# Side-chain replacements in a minibinder against a bacterial muconolactone isomerase domain-containing protein

The binder covered a largely nonpolar surface of a bacterial muconolactone isomerase domain-containing protein, formed by a helical stretch and the strands beside it. The 77-residue starting design had three helices: the first lay across both parts of this surface, while the second and third lay mainly against the helical stretch. All structures and binding outcomes here are computed predictions, with no affinity measurements behind them.

Target sequence: MIAIGHLTESGLSPTDRHSVMLQEVPATLKLYLDGKIDQWFAKPDQTGVIFILNVTDVEEAKNLLEALPLGIAGMMEFDLIPVGPLSPLRMLIS

Starting binder sequence: MSAYEFYMMFMSAQSFDELIEAAEKMLAYLYEELKEIEKNSKGESDEARAEIEAIRKLIKEIIELIKELRERKRRAQ

Predicted complex (target, then binder):
């Protein structure tokens, strides 16, 4: 699953996000070490992140991301994109 | 270095070595932050005590994560 994270209006304020961002680091790293996040990327414009999740259930992914400090504070929101094999692979099987 | 810059440093890391380096830099930053709060308020306000406790919790979490990262690095070699 692909999770595209963007900072909300409150998350774009550096003063408001400082303490929450410090808490975000160990929480996100725990998801990585627990195997929930397979890969992660920072957007170069500093507006958010992109995660490749080892989670197939959308509701589980949403719960994990909303439990992160930035999610609890309403400072980051994620667009969840379920992904699978390319469509040609399914045509080859059928 | 701002908190956002630490977060982006972790998200840009491509190895356990880079993750450990970022975590050690963040740990050093948190110890300096703790020292500044204690100097300025001597930890006497409810807000200062809450901030000190939150920073100490973060320090403890990062120390444990550095241990895990070093173990993962060792197994990957």
């Amino acid at each position: 699953m692909i999770a595209i994270g963007h900072l909300t209006e409150s998350g774009l304020s550096p003063t408001d996000r400082h303490s929450v961002m410090l808490q975000e680091v160990p929480a996100t790293l725990k998801l990585y070490l627990d195997g929930k996040i397979d890969q992660w990327f920072a957007k170069p414009d500093q507006t958010g992140v992109i995660f490749i999740l080892n989670v197939t259930d959308v509701e589980e992914a949403k719960n994990l991301l909303e439990a992160l400090p930035l999610g609890i504070a309403g400072m980051m929101e994620f667009d969840l994109i379920p992904v699978g094999p390319l469509s040609p692979l399914r045509m080859l099987i059928s | 270095m701002s908190a956002y810059e630490f977060y982006m440093m972790f998200m840009s890391a491509q190895s356990f070595d880079e993750l450990i380096e970022a975590a050690e830099k963040m740990l050093a930053y948190l110890y300096e932050e703790l020292k500044e709060i204690e100097k300025n308020s001597k930890g006497e306000s409810d807000e200062a005590r809450a901030e000190i406790e939150a920073i100490r919790k973060l320090i403890k979490e990062i120390i444990e994560l550095i241990k895990e990262l070093r173990e993962r690095k060792r197994r990957a070699q």

Initially, binder Tyr4, Tyr7 and Met11 spanned the surface from target Arg17 and Met21 to Trp40, Val49 and Phe51, while binder Leu58, Leu65 and Arg72 followed it from target Leu22 to Leu33. Every replacement was in the binder. Each mutant was built from and compared with the current lead, at first the starting design.

## 1. Lys60→Ala

Lys60→Ala scored level with the starting design and was not kept. Neither side chain at this helix 3 position made a steady target contact, so removing the charge probably cost the interface little.

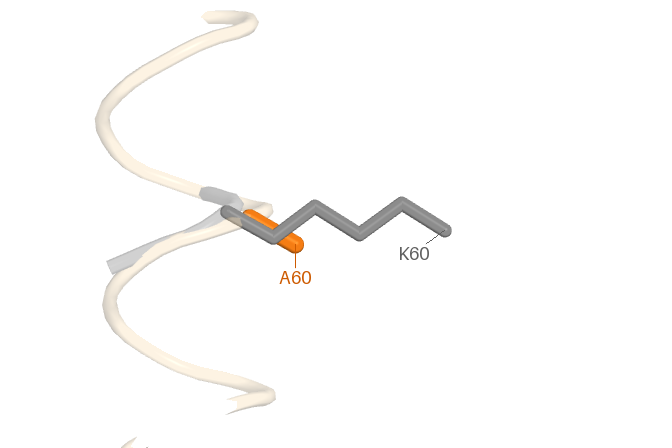
Lys60→Ala, with no target residue near enough to draw; close-ups show old side chains in gray, new ones in orange and target residues in blue. In every panel, a dashed line is a polar contact in that particular model; the text goes by what most predictions agree on, which may be fewer bonds.

## 2. Leu19→Arg + Leu58→Ile + Leu65→Pro + Leu69→Gln

This mutant was predicted to weaken binding and was discarded. Binder Arg19 added a hydrogen bond to target Tyr32, and Ile58 retained leucine's contacts. However, Pro65 lost target Pro26, Gln69 only grazed target Leu33, and the salt bridge from binder Glu61 to target Lys30 disappeared. Proline may have distorted helix 3, although its effect was not isolated.

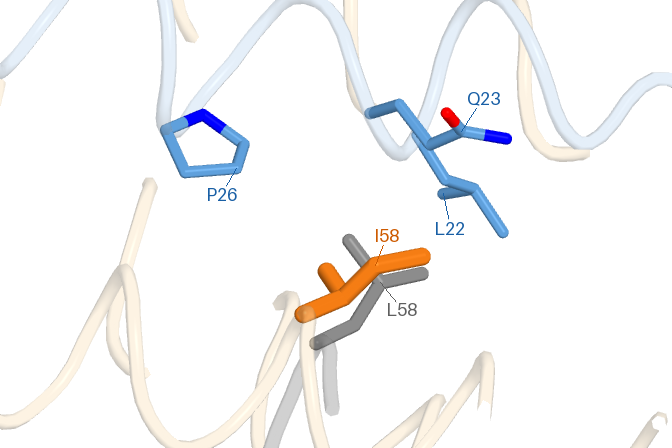
Leu58→Ile beside target Leu22, Gln23 and Pro26.

## 3. Ala3→Pro + Tyr4→Phe + Asp46→Glu + Glu61→Thr

Predicted affinity was essentially unchanged, and the current lead stood. In helix 1, Pro3 additionally reached target Met21, while Phe4 gained target Leu7 but lacked tyrosine's hydrogen bond to the target Gln46 backbone. Binder Glu46 stayed off the interface, and Thr61 gave up the salt bridge. Either those polar contacts mattered little or the added packing offset their loss.

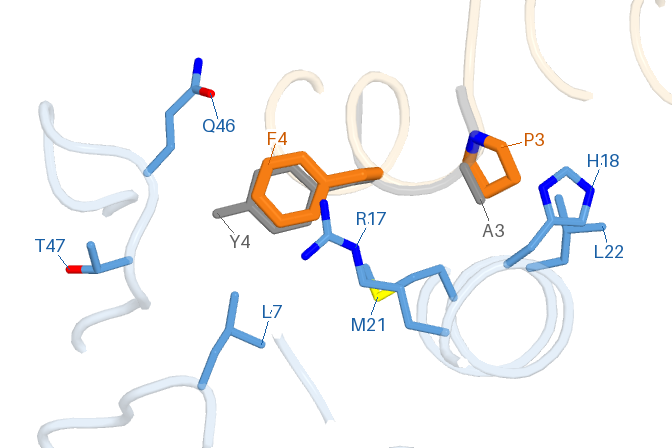
Tyr4→Phe and Ala3→Pro near target Leu7, Arg17, His18, Met21, Leu22 and Gln46.

## 4. Met11→Ile + Leu58→Thr

The pair scored about the same as the current lead and was not adopted. Binder Ile11 kept target Trp40 and Ala42 and gained Phe41, but lost Thr28, Val49 and Phe51. In helix 3, Thr58 retained only target Pro26. New contacts from binder Leu30 to target Leu22 and from binder Leu65 to target Lys30 may have compensated.

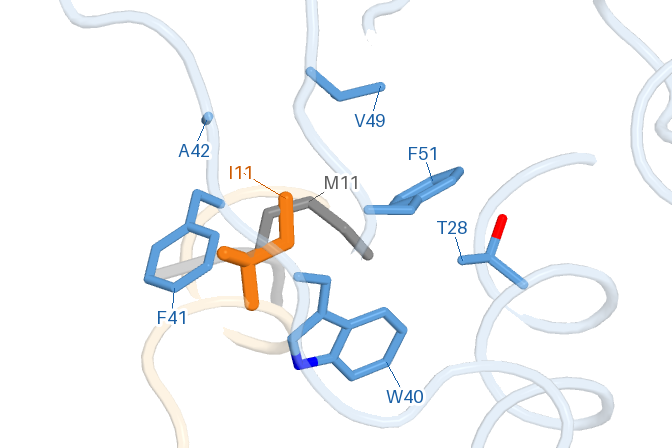
Met11→Ile among target Thr28, Trp40, Phe41, Ala42, Val49 and Phe51.

## 5. Tyr4→Met + Met26→Tyr + Ile37→Leu + Ala54→Leu

This combination was predicted to improve binding and became the current lead. Binder Met4 traded target Gln46 for Leu7. In helix 2, Tyr26 preserved methionine's packing against target Leu22 and Val25 and added a hydrogen bond to the Leu22 backbone. Binder Leu54 reached target Gln23, which alanine had not, while position 37 remained out of contact. The hydrogen bond and the longer reach were both plausible contributors.

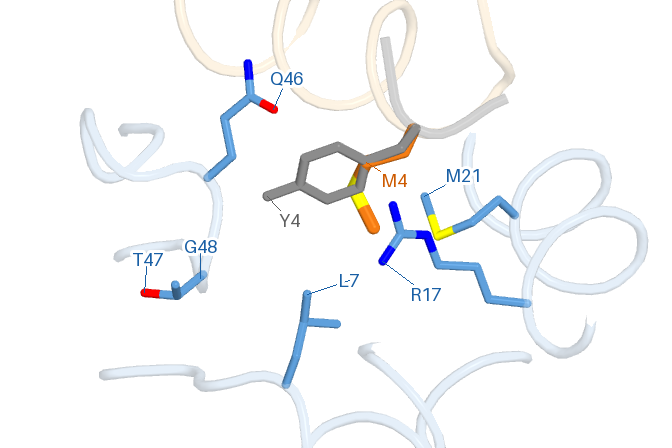
Tyr4→Met near target Leu7, Arg17, Met21 and Gln46.

## 6. Leu69→Arg + Arg72→His

Predicted affinity fell sharply, and both replacements were dropped. Near the end of helix 3, His72 lost arginine's packing and hydrogen bond with target Leu33. Binder Arg69 took over that bond to the Leu33 backbone and formed a salt bridge with target Asp34, but also brought positive charge close to target Lys30. Repulsion and the vacated contact at position 72 may have outweighed the new pairing.

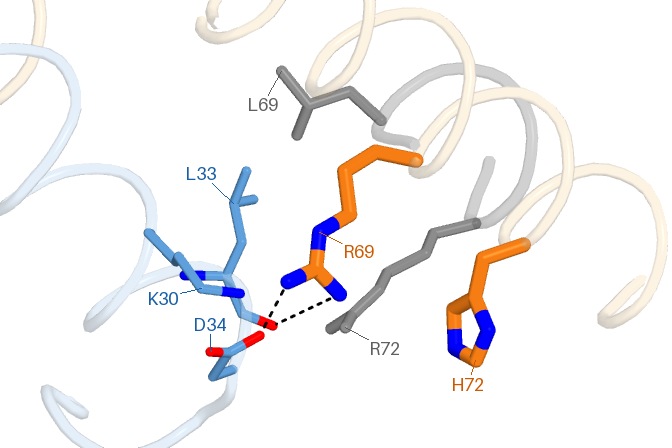
Leu69→Arg and Arg72→His near target Lys30, Leu33 and Asp34, with the old binder superimposed on the new pose.

## 7. Leu69→Gln

Leu69→Gln alone was predicted to destabilize the complex and was rejected. Glutamine still touched target Leu33, but binder Glu68 lost contact with that residue and binder Arg72 lost its hydrogen bond to it. A polar amide probably suited this nonpolar spot less well than leucine and loosened the end of the helix.

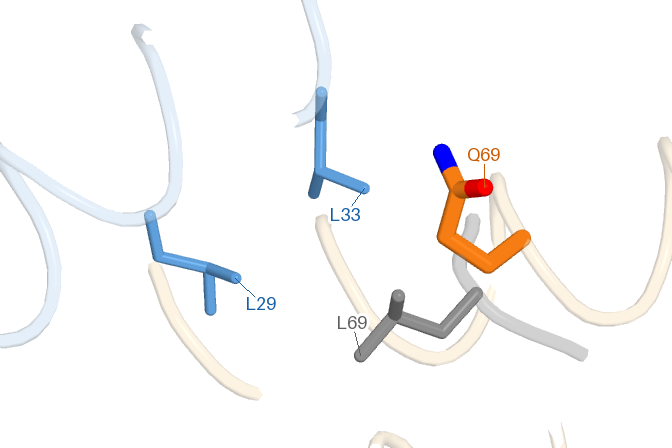
Leu69→Gln beside target Leu29 and Leu33.

## 8. Met8→Trp

Met8→Trp scored above the current lead and replaced it. Methionine in helix 1 had touched target Ala42 and Gln46; tryptophan kept both and extended to Leu7, Gly48 and Val49. Its broad ring probably covered the strand surface more fully, with the side-chain-free glycine leaving room. As the only replacement, it could be credited with the predicted gain.

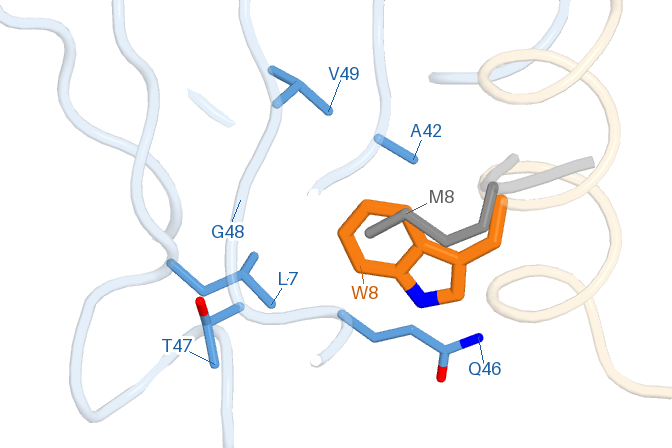
Met8→Trp against target Leu7, Ala42, Gln46, Gly48 and Val49.

## 9. Glu68→Leu

Glu68→Leu left predicted binding about where it was and was not retained. Both side chains rested against target Leu33. The nonpolar stem of glutamate may already have supplied what this helix 3 position could offer.

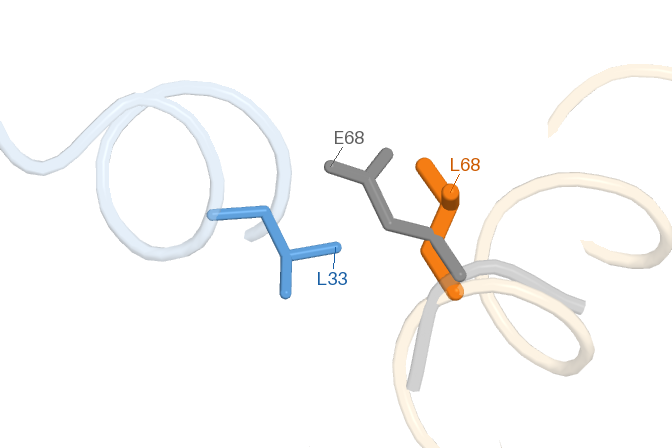
Glu68→Leu next to target Leu33.

## 10. Phe10→Tyr + Glu33→Asp

These replacements were predicted to impair binding and were set aside. Binder Tyr10 hydrogen-bonded to target Thr28 and the backbones of Val25 and Leu29, but lacked the backbone hydrogen bond that Phe10 had made with target Trp40. In helix 2, Asp33 preserved the hydrogen bond to target His18. The new bonds may not have repaid the cost of burying a hydroxyl, though tyrosine was not tested alone.

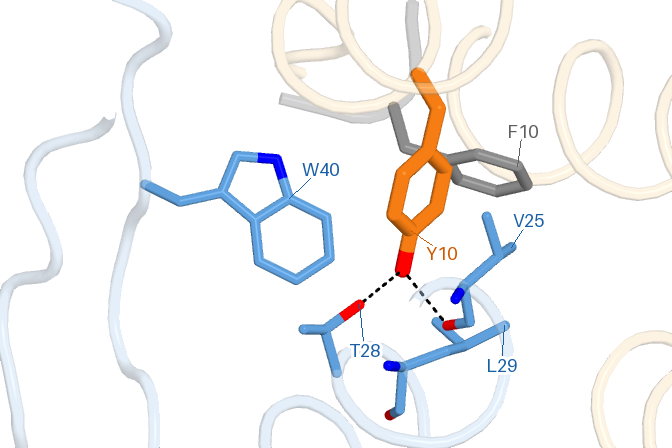
Phe10→Tyr among target Val25, Thr28, Leu29 and Trp40.

## 11. Tyr26→Trp + Leu30→Trp + Leu54→Gln

The mutant scored far below the current lead and went no further. Binder Trp26 still met target Leu22 and Val25 but lost the hydrogen bond to the Leu22 backbone. Binder Trp30 reached target His18 and Leu22, whereas Gln54 only skimmed target Gln23, against which leucine had rested. Two bulky rings may have crowded target Leu22, which also lost contact with binder Ala3.

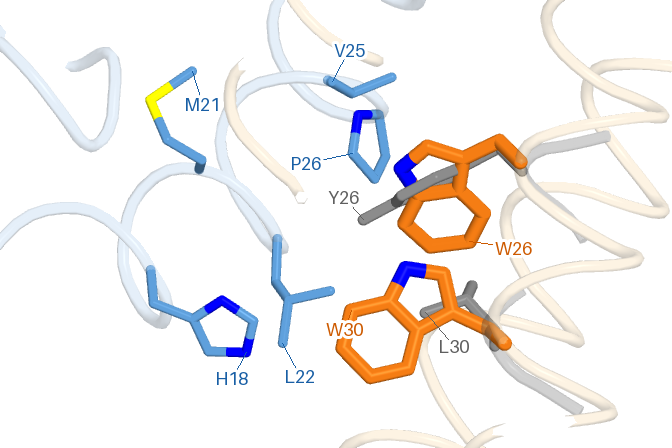
Tyr26→Trp and Leu30→Trp near target His18, Met21, Leu22, Val25 and Pro26.

## 12. Tyr7→Ser + Tyr29→Trp + Leu65→Tyr

This set was predicted to weaken binding greatly and was abandoned. Binder Tyr7 had covered target Met21, Glu24, Val25 and Val49, while serine made only glancing contact with Met21 and Val25. Binder Trp29 settled against target Leu22, and Tyr65 kept leucine's partners. A gap left in the middle of helix 1's binding face was the likeliest, though unisolated, cause.

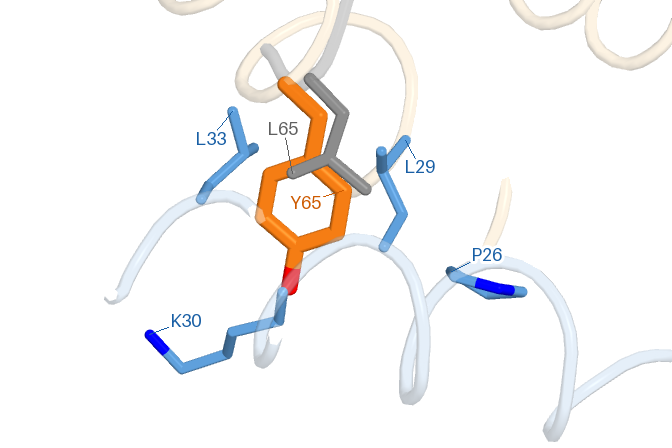
Leu65→Tyr along target Pro26, Leu29, Lys30 and Leu33.

## 13. Met11→Leu + Glu51→Met

Predicted affinity rose, making this mutant the current lead. Binder Leu11 kept target Trp40, Ala42 and Val49 but lost Thr28 and Phe51. In helix 3, Met51 brushed target Ser19 and Leu22, where glutamate had brushed His18. Binder Tyr7 gained target Thr28, while the backbone hydrogen bond from binder Phe10 lapsed. These contacts did not readily explain the gain.

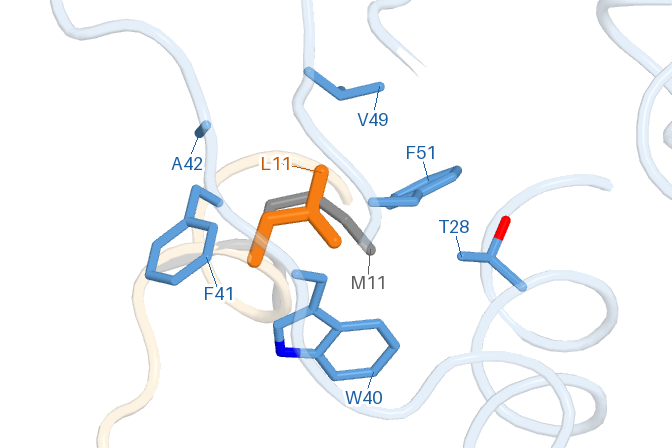
Met11→Leu among target Thr28, Trp40, Ala42, Val49 and Phe51.

## 14. Phe10→Met + Ser12→Ala + Glu33→Ser + Leu69→Tyr

Together these were predicted to destabilize the complex severely, and none was kept. Binder Met10 extended beyond target Val25 to Thr28, Leu29 and Trp40, and binder Tyr69 added target Tyr32. Binder Ala12 and Ser33 gave up only marginal contacts, and binder Tyr7 lost target Leu70. The broader contacts did not account for the decline, and touching more residues need not mean a better fit.

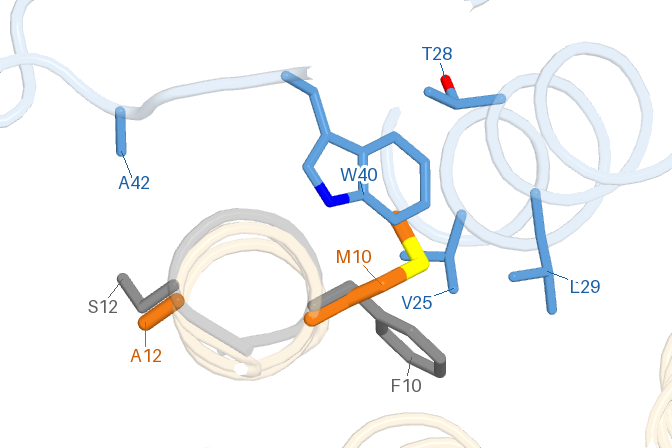
Phe10→Met and Ser12→Ala near target Val25, Thr28, Leu29, Trp40 and Ala42.

## 15. Gln14→Arg + Phe16→Tyr + Leu58→Val

This mutant was predicted to strengthen binding and was adopted as the current lead. In the loop after helix 1, Arg14 reached the target Trp40 backbone with a hydrogen bond that glutamine had not made. Binder Val58 added target Pro26 to Leu22 and Gln23, while Tyr16 made no steady contact. Binder Phe10 also regained its backbone bond to target Trp40. Firmer anchoring at this strand may have helped, as may valine's compact fit.

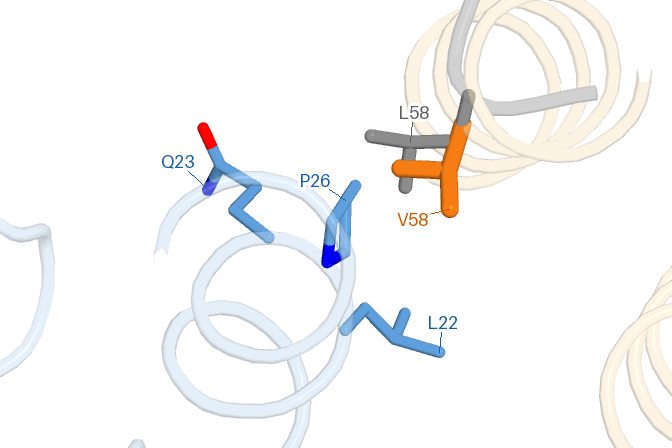
Leu58→Val beside target Leu22, Gln23 and Pro26.

## 16. Tyr7→His + Leu11→Ile + Leu30→Phe

Predicted affinity fell steeply, so the current lead was retained. Binder His7 gained target Val25 but lost Thr28 and Val49, Ile11 exchanged target Val49 and Phe51 for Phe41, and Phe30 leaned on target Leu22. Isoleucine had been tolerated in mutant 4, which cast suspicion on the smaller, more polar histidine or on both positions leaving target Val49 together.

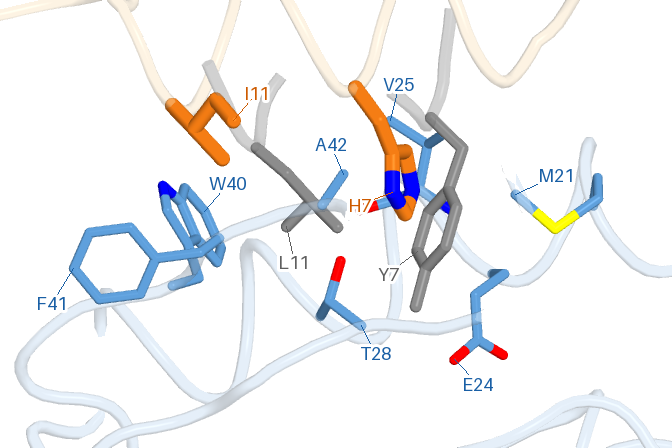
Tyr7→His and Leu11→Ile near target Met21, Glu24, Val25, Thr28, Trp40 and Ala42.

## 17. Ala13→Asp + Met51→Leu

The pair was predicted to impair binding substantially and was not carried forward. Loop residue Asp13 made a backbone hydrogen bond to target Trp40, while binder Phe10 lost its own along with its contact with target Leu29. Binder Leu51 gave up the packing against target His18 that methionine now made. A rearranged loop or leucine's shorter reach could have been responsible.

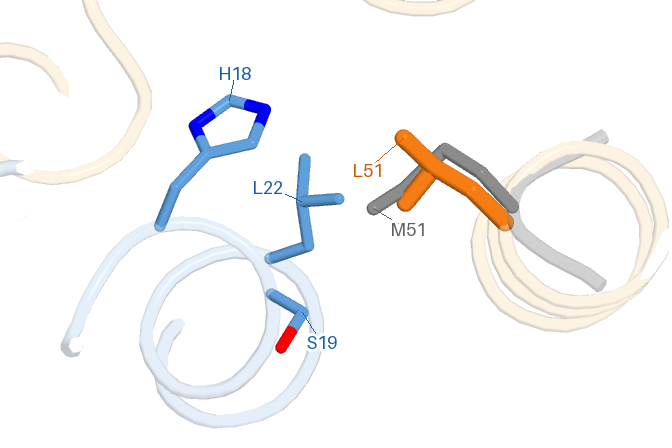
Met51→Leu near target His18, Ser19 and Leu22.

## The final design and what the predictions favor

Mutant 15 was the best overall, combining the replacements of mutants 5, 8, 13 and 15. It scored far above the starting design, and its interface was predicted with confidence.

Final binder sequence: MSAMEFYWMFLSARSYDELIEAAEKYLAYLYEELKELEKNSKGESDEARAMIELIRKVIKEIIELIKELRERKRRAQ

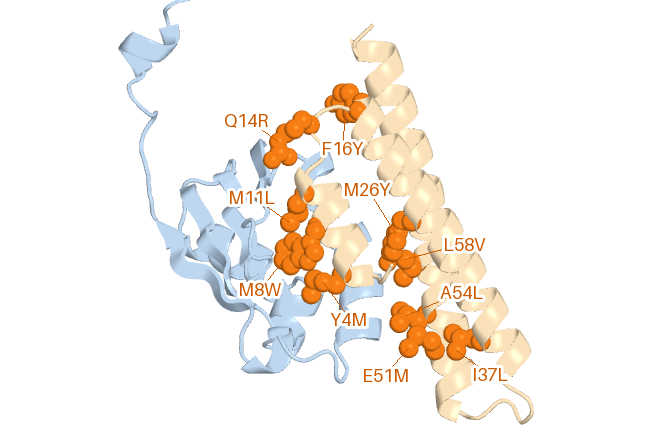
The final complex, with the target in pale blue, the binder in pale orange and side chains that differ from the start as orange spheres.

The predictions favored broad nonpolar coverage by helix 1. The clearest case was tryptophan at binder position 8, over target Leu7, Ala42, Gly48 and Val49. Around it, the best design placed Met4 against target Met21, Tyr7 between target Met21 and Val49, Phe10 against target Val25 and Leu29, and Leu11 against target Trp40 and Phe51.

Along the target's helical stretch, the models favored moderately sized nonpolar side chains: binder Met51, Leu54, Val58, Leu65 and especially Leu69, beside target Leu33. Hydrogen bonds from binder Arg14, Tyr26 and Arg72 to the backbones of target Trp40, Leu22 and Leu33 completed the interface. Binder positions 60 and 68 each tolerated the replacement tried.

Glutamine at binder position 69 was disfavored on its own. On the weaker evidence of combined replacements, the predictions also argued against shrinking binder Tyr7, replacing Phe10, putting proline inside helix 3, crowding target Leu22 with large rings and bringing positive charge near target Lys30.